The target is a STAS/SEC14 domain-containing protein from a Marinilabiliales bacterium.

Target sequence: MIEKRKDEFGEYLFVKSNSMVNIEDMIAGIQYLENDNSLPRKLRIIEDARSAEVNFSPIDTSELSEHMHKVALKYDYIKHAVIHSNPRNTAMAMLVQKNKKDQNYFLEVFSTFEGAIHWLKNS

Starting antibody Fv, with heavy chain (HC) and light chain (LC) each numbered sequentially: VH: QVQLQQPGTELVNPGASLKMSCKTSGYDSTSYSIHWVKQTPGQGLEWIGAIDPDNGATSYSQKFKGKATLTTDTSSSTAYMQLSSLTSEDSAVYYCARRYEGSLDYWGQGTSVTVSS VL: QIVLTQSPSSLAVSVGEKVTLSCKSSQSLLTSNYNLNLLAWYQQKSGRSPKLLLHWASTRASGVPDRFTGSGSGTDFTLTISSVKAEDLAVYYCQQYYGYPYTFGGGTKLEIK

Predicted structure:
Amino acid sequence: MIEKRKDEFGEYLFVKSNSMVNIEDMIAGIQYLENDNSLPRKLRIIEDARSAEVNFSPIDTSELSEHMHKVALKYDYIKHAVIHSNPRNTAMAMLVQKNKKDQNYFLEVFSTFEGAIHWLKNS
Amino acid sequence: QVQLQQPGTELVNPGASLKMSCKTSGYDSTSYSIHWVKQTPGQGLEWIGAIDPDNGATSYSQKFKGKATLTTDTSSSTAYMQLSSLTSEDSAVYYCARRYEGSLDYWGQGTSVTVSS
Amino acid sequence: QIVLTQSPSSLAVSVGEKVTLSCKSSQSLLTSNYNLNLLAWYQQKSGRSPKLLLHWASTRASGVPDRFTGSGSGTDFTLTISSVKAEDLAVYYCQQYYGYPYTFGGGTKLEIK
């Protein structure tokens, strides 16, 4: 689920991920960013993944990173904060973060909503 | 254009090992996993496993753990599968295929393996 | 493992007839967040490698004729050929990519009378 929100620093995206998250769901989310021409070029995303469980493997992470790379070319940058509460999901998110091929997509992992919001505001 | 090139035929002795190639071209080979599929004559398709050519990660079907070993050489854009301790049950056509957004969108022509009796 | 059951195992039809092939999954292939059905259909002609027809259950791959349509969701999927041509003689496979290990159905052999 993707929702456009606004705070004192402008427009940002809220994403809520639930249940089993396949790589195809993640790719579909990236395709939303590619296809929506109304989003800010300095894009902030907060993803609440505390209710989600990853259902993909390390062999899928390079393909995901390729989609992230391509979408980042459309924006000045993307700041994407991901909130996990499950160690396995956190480890997988860090693996995707490590595979990243360019420097315009900033992916960071947090355990709390407050930590994620603080990071997004201190750009 | 995307292509996956495989040797056409391999005739091998029982008990030997065989390493077969899948040479990719027409796309960035580090971006997409290579999947391997077995087909016996008159039977269906069996997924063997897959490899990510960038990070080297693998996944295998339980049936093929210990039988198949997947590797890559990124400098030559080539994926490899090694089959060990060959028996007549390993006689089959073996395909490599590229995964793109979940499906296997491009396939090699297949390597027909015959384990001589 | 996710088991895919295809039916019928074979059938023979005349050119121009409508054909409906079934693929049933032992569990739902529907993703939680974007409602994608992670099922593909392949066509394999004798002596050839498989060719992707459909992905996401119903999305045609490039160059696939309009007479091939996919439908269904969750556990029950259908491949329909609206007007069979002689060139459609093949075995048709469904494949799930919801989870590892990936699995294929047993195939449906389509023969032309």

All structures and effects on binding below are computed, and none has been tested by experiment.

## Mutant 1

Q: Does HC A50→I strengthen predicted binding to the target?

A: No, predicted binding gets much weaker. HC A50, in CDR-H2, only grazes target I59, and with isoleucine there is no reliable modeled pose. The branched side chain may not fit. The starting design remains the incumbent.

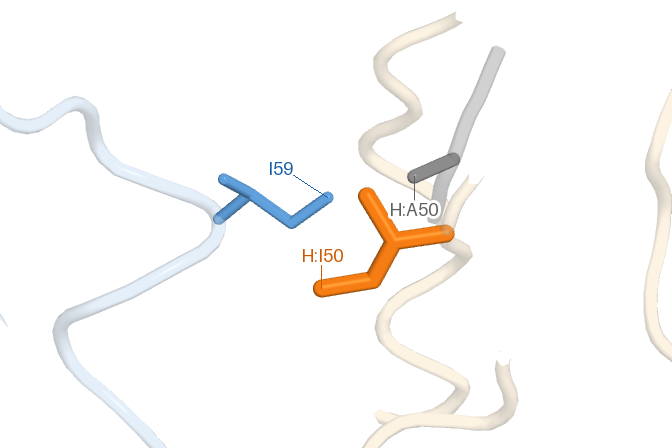
HC A50→I beside target I59, with the old side chain gray, the new one orange and target residues blue. In every panel, a dashed line is a polar contact in that particular model; some don't hold up in repeat predictions, and the text doesn't count them.

## Mutant 2

Q: With HC S33→R, LC Y98→S and LC Y100→F, is the mutant predicted to bind more or less avidly than the incumbent?

A: Far less avidly. In the incumbent, HC S33 brushes target I59, the LC Y98 backbone hydrogen-bonds to target N22 and N55, and LC Y100 lies against target S57, I59 and D60, hydrogen-bonding to D60. The mutant has no dependable pose, so the cause cannot be traced.

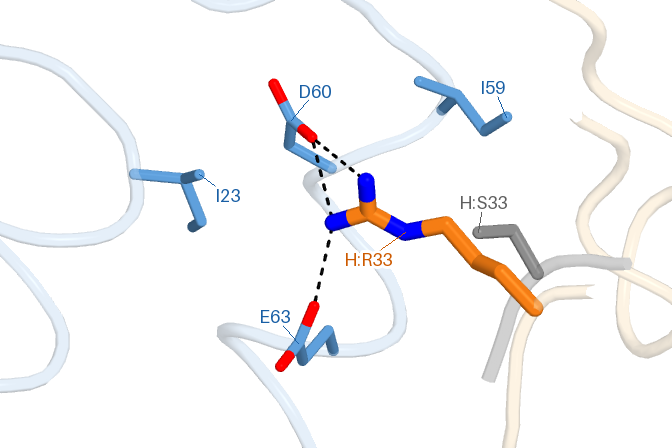
HC S33→R with target I23, I59, D60 and E63.

## Mutant 3

Q: Can HC D52→N out-bind the incumbent in the model?

A: Yes, it can. Both residues at this CDR-H2 position rest on target I59 and hydrogen-bond to target S62, but asparagine trades a bond to the S62 backbone for bonds to the backbone of target P58 and I59. Its amide can donate to carbonyls, as a carboxylate cannot, and shedding negative charge probably suits this acidic surface. This mutant becomes the incumbent.

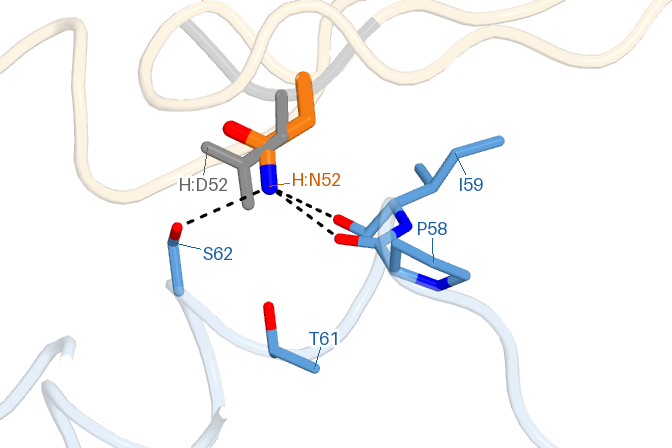
HC D52→N with target P58, I59, T61 and S62.

## Mutant 4

Q: Up, down or flat: predicted binding after HC N55→H and LC Y100→S?

A: Sharply down. HC H55 keeps the hydrogen bond to the target P58 backbone, and adds packing there and a bond to target T61. LC S100, however, loses the tyrosine's hold on target I59 and D60, and HC R99 loses its salt bridge to target E63. The missing tyrosine is the likelier cause, though this pair cannot prove it.

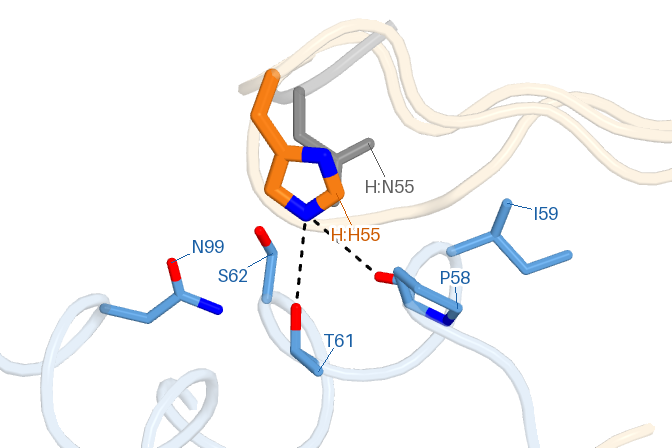
HC N55→H with target P58, I59, T61 and S62.

## Mutant 5

Q: Do HC R99→S and LC Y98→H strengthen predicted binding?

A: No, it gets weaker. HC R99, in CDR-H3, forms salt bridges with target E24, D60 and E63, whereas serine hardly reaches E63. LC H98 preserves the backbone bond to target N22, so the lost charge pairing is the main suspect.

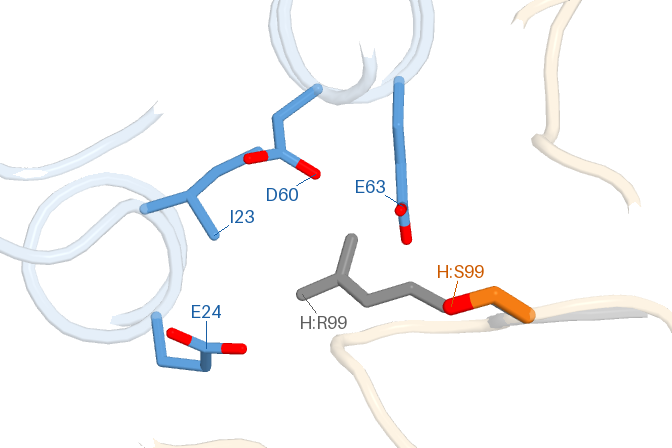
HC R99→S with target I23, E24, D60 and E63.

## Mutant 6

Q: Is HC R99→P expected to bind more or less avidly than the incumbent?

A: Less avidly. Proline gives up the same salt bridges and only skims target E63. With no other substitution present, the loss belongs to this position, and probably reflects acids left without a positive partner.

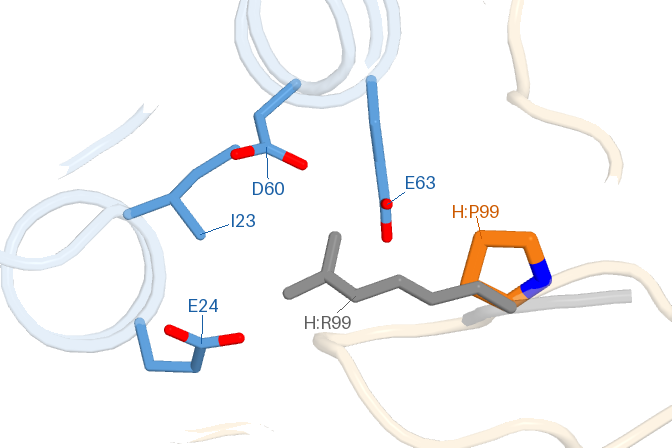
HC R99→P with target I23, E24, D60 and E63.

## Mutant 7

Q: Can HC R99→Y out-bind the incumbent in the model?

A: No, it falls far short. Tyrosine hydrogen-bonds to target E24, but a neutral hydroxyl apparently cannot replace arginine's salt bridges. The contacts do not explain why it fares worse than proline.

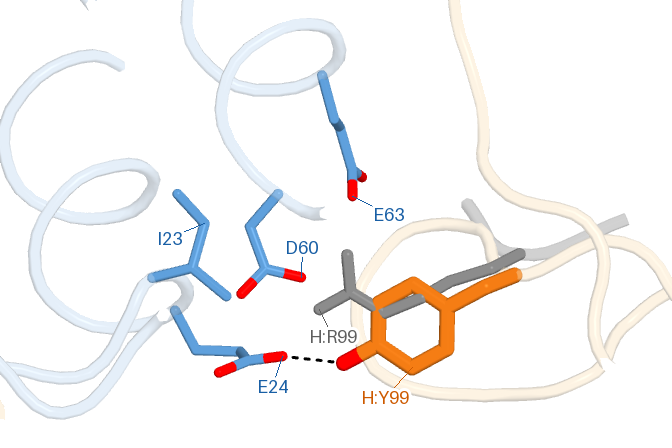
HC R99→Y with target I23, E24, D60 and E63.

## Mutant 8

Q: Up, down or flat: predicted binding after HC D54→K, HC E101→L and LC Y98→R?

A: Up. LC R98, in CDR-L3, keeps the backbone bond to target N22, and adds a side-chain bond to it and a salt bridge to target D25. HC L101 retains its backbone bond to target E63 and packing against target H67, but drops glutamate's bond to target Q31. HC K54 gives up a bond to target S62. Nearby, HC S33 gains a bond to target D60.

Each substitution makes the antibody more positive, which plausibly suits this surface, but none can be credited alone. All three pass into the new incumbent.

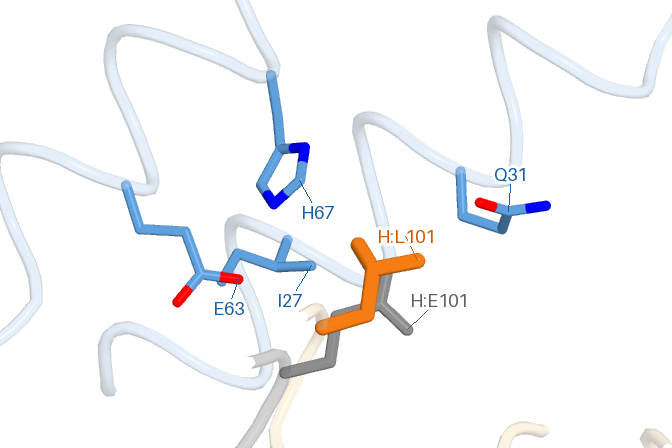
HC E101→L with target I27, Q31, E63 and H67.

## Mutant 9

Q: Do LC T31→K, LC Y34→F and LC Y100→L strengthen predicted binding?

A: No, it gets much weaker. In CDR-L1, LC K31 swaps contact with target A28 for a salt bridge to target D25, and LC F34 preserves the tyrosine's packing. LC L100 makes no lasting contact, and HC S33 and HC R99 also lose contacts with target D60. Losing LC Y100 probably outweighs the new salt bridge.

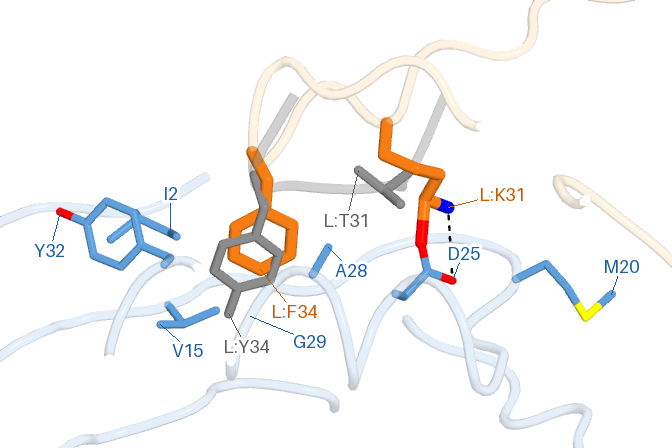
LC Y34→F and LC T31→K with target I2, D25, A28, G29 and Y32.

## Mutant 10

Q: With HC T58→A and LC Y34→R, is predicted binding more or less avid than the incumbent's?

A: Less avid. HC position 58 scarcely meets target I59 either way. LC Y34 sits against target I2, A28, G29 and Y32, whereas arginine finds no stable partner, and neighboring LC N33 lets go of target M1, I2 and K16. This largely nonpolar patch seems to prefer a ring to a charge, though the two substitutions are not tested apart.

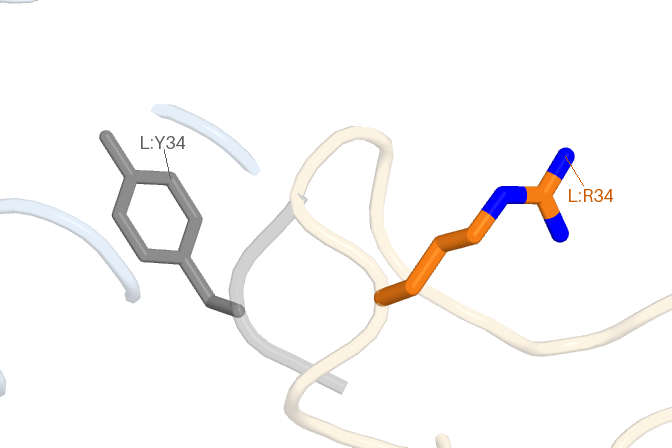
LC Y34→R, with the old binder laid onto the new pose and no target residue close enough to draw.

## Mutant 11

Q: Can HC T58→W out-bind the incumbent in the model?

A: No, it roughly ties. Like threonine, tryptophan only grazes target I59, suggesting that this CDR-H2 side chain lies outside the working interface. The incumbent stays.

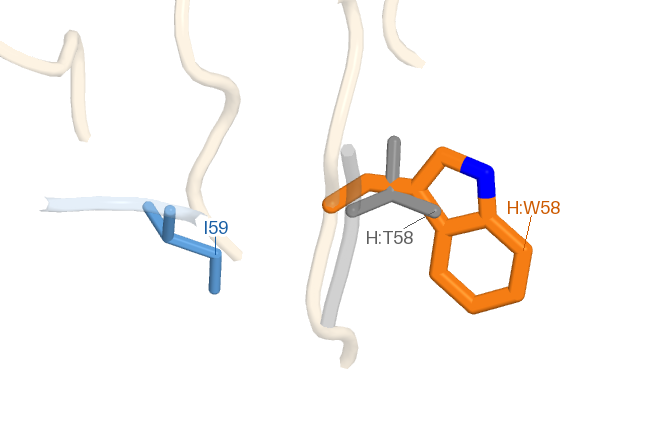
HC T58→W beside target I59.

## Mutant 12

Q: Up, down or flat: predicted binding after LC Y100→S alone?

A: Sharply down. Serine replaces neither the ring's packing against target I59 nor the hydroxyl's bond to target D60. HC S33 and HC R99 lose contacts with D60 too, so this CDR-L3 tyrosine may steady the target loop for both chains. The result supports the suspicion raised by mutants 4 and 9.

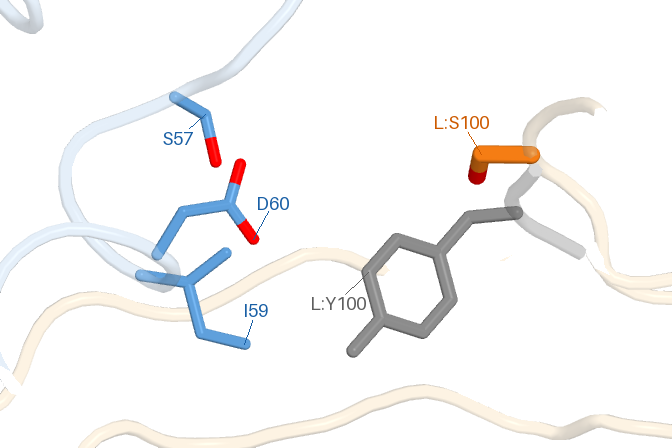
LC Y100→S with target S57, I59 and D60.

## Mutant 13

Q: Do HC S31→K and LC Y102→R strengthen predicted binding?

A: Yes, they do. HC K31, in CDR-H1, turns a hydrogen bond with target E66 into a salt bridge while keeping the backbone bond to target E63. LC R102, in CDR-L3, likewise turns a hydrogen bond with target E24 into a salt bridge. Charge pairing with these helical glutamates probably explains the gain, though each one's share is unknown. Both join the incumbent.

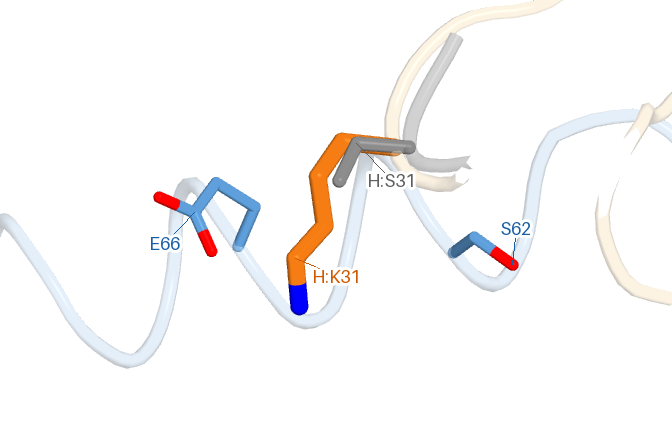
HC S31→K with target S62 and E66.

## Mutant 14

Q: With HC S33→G, HC L101→Y and LC R102→F, is the mutant predicted to bind more or less avidly than the incumbent?

A: Far less avidly. HC Y101 keeps leucine's contacts and adds packing against target I27. But HC G33 loses the hydrogen bond to target D60, and LC F102 loses the salt bridge to target E24. Together, these polar losses seem to outweigh the extra packing.

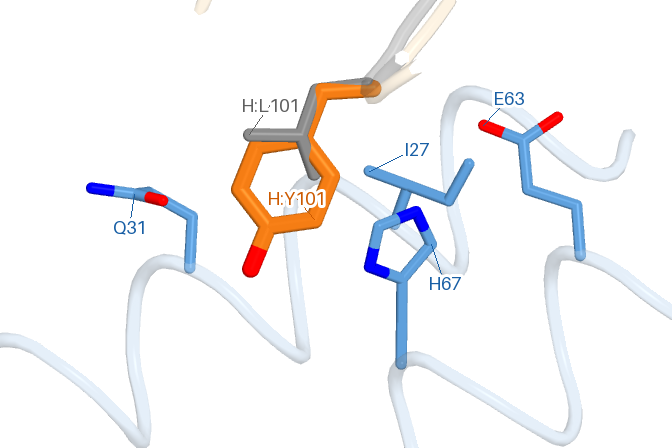
HC L101→Y with target I27, Q31, E63 and H67.

## Mutant 15

Q: Can HC S33→Y out-bind the incumbent in the model?

A: No, it falls far short. Serine hydrogen-bonds to target D60, while tyrosine yields no credible pose. Mutant 2, with arginine here, also lacked one, which suggests little room for a large side chain.

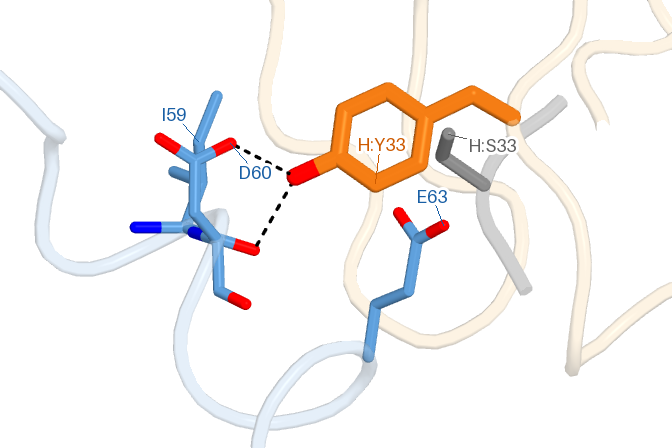
HC S33→Y with target I59, D60 and E63.

## Mutant 16

Q: Up, down or flat: predicted binding after HC T30→N, HC N52→Q and HC Y100→S?

A: Sharply down. HC position 30 stays marginal. HC Q52 still holds target I59 and now packs against target S62, but loses the bonds to S62 and the target P58 backbone. HC S100 gives up packing against target H67, and CDR-H1 loses contacts with target D60 and E63. The longer amide, the missing ring or both may be responsible.

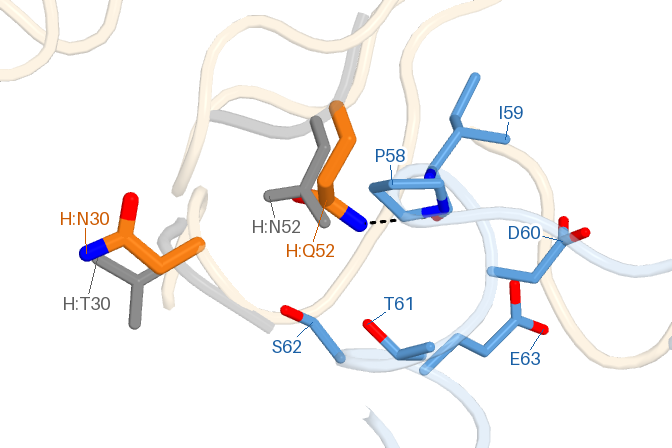
HC N52→Q and HC T30→N with target P58, I59, D60, S62 and E63.

## What the target wants

The best design is mutant 13, predicted to bind far better than the start, with a confidently modeled interface. It carries HC S31→K, D52→N, D54→K and E101→L, and LC Y98→R and Y102→R.

Final sequence: VH: QVQLQQPGTELVNPGASLKMSCKTSGYDSTKYSIHWVKQTPGQGLEWIGAINPKNGATSYSQKFKGKATLTTDTSSSTAYMQLSSLTSEDSAVYYCARRYLGSLDYWGQGTSVTVSS VL: QIVLTQSPSSLAVSVGEKVTLSCKSSQSLLTSNYNLNLLAWYQQKSGRSPKLLLHWASTRASGVPDRFTGSGSGTDFTLTISSVKAEDLAVYYCQQYRGYPRTFGGGTKLEIK

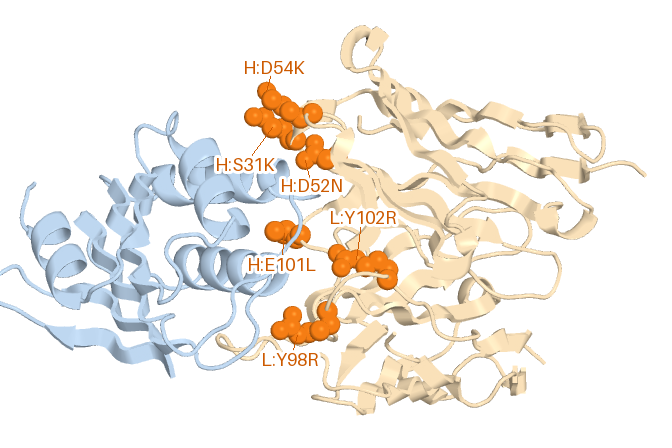
The final complex, with the target pale blue, the binder pale orange and side chains that differ from the start as orange spheres.

The predictions favor positive side chains placed against the target's acids, above all HC R99 among target E24, D60 and E63. With support only from combined substitutions, they also favor HC K31 at target E66, LC R98 at target D25 and LC R102 at target E24.

At the target loop from P58 to D60, they favor a tyrosine at LC 100, a short neutral amide at HC 52 and a small serine at HC 33. More tentatively, they favor aromatic rings at LC 34, against the patch around target A28, and at HC 100, against target H67.

They disfavor bulk at HC 33 and HC 50, neutral replacements for HC R99, loss of LC Y100 and, less certainly, positive charge on the nonpolar patch facing LC 34.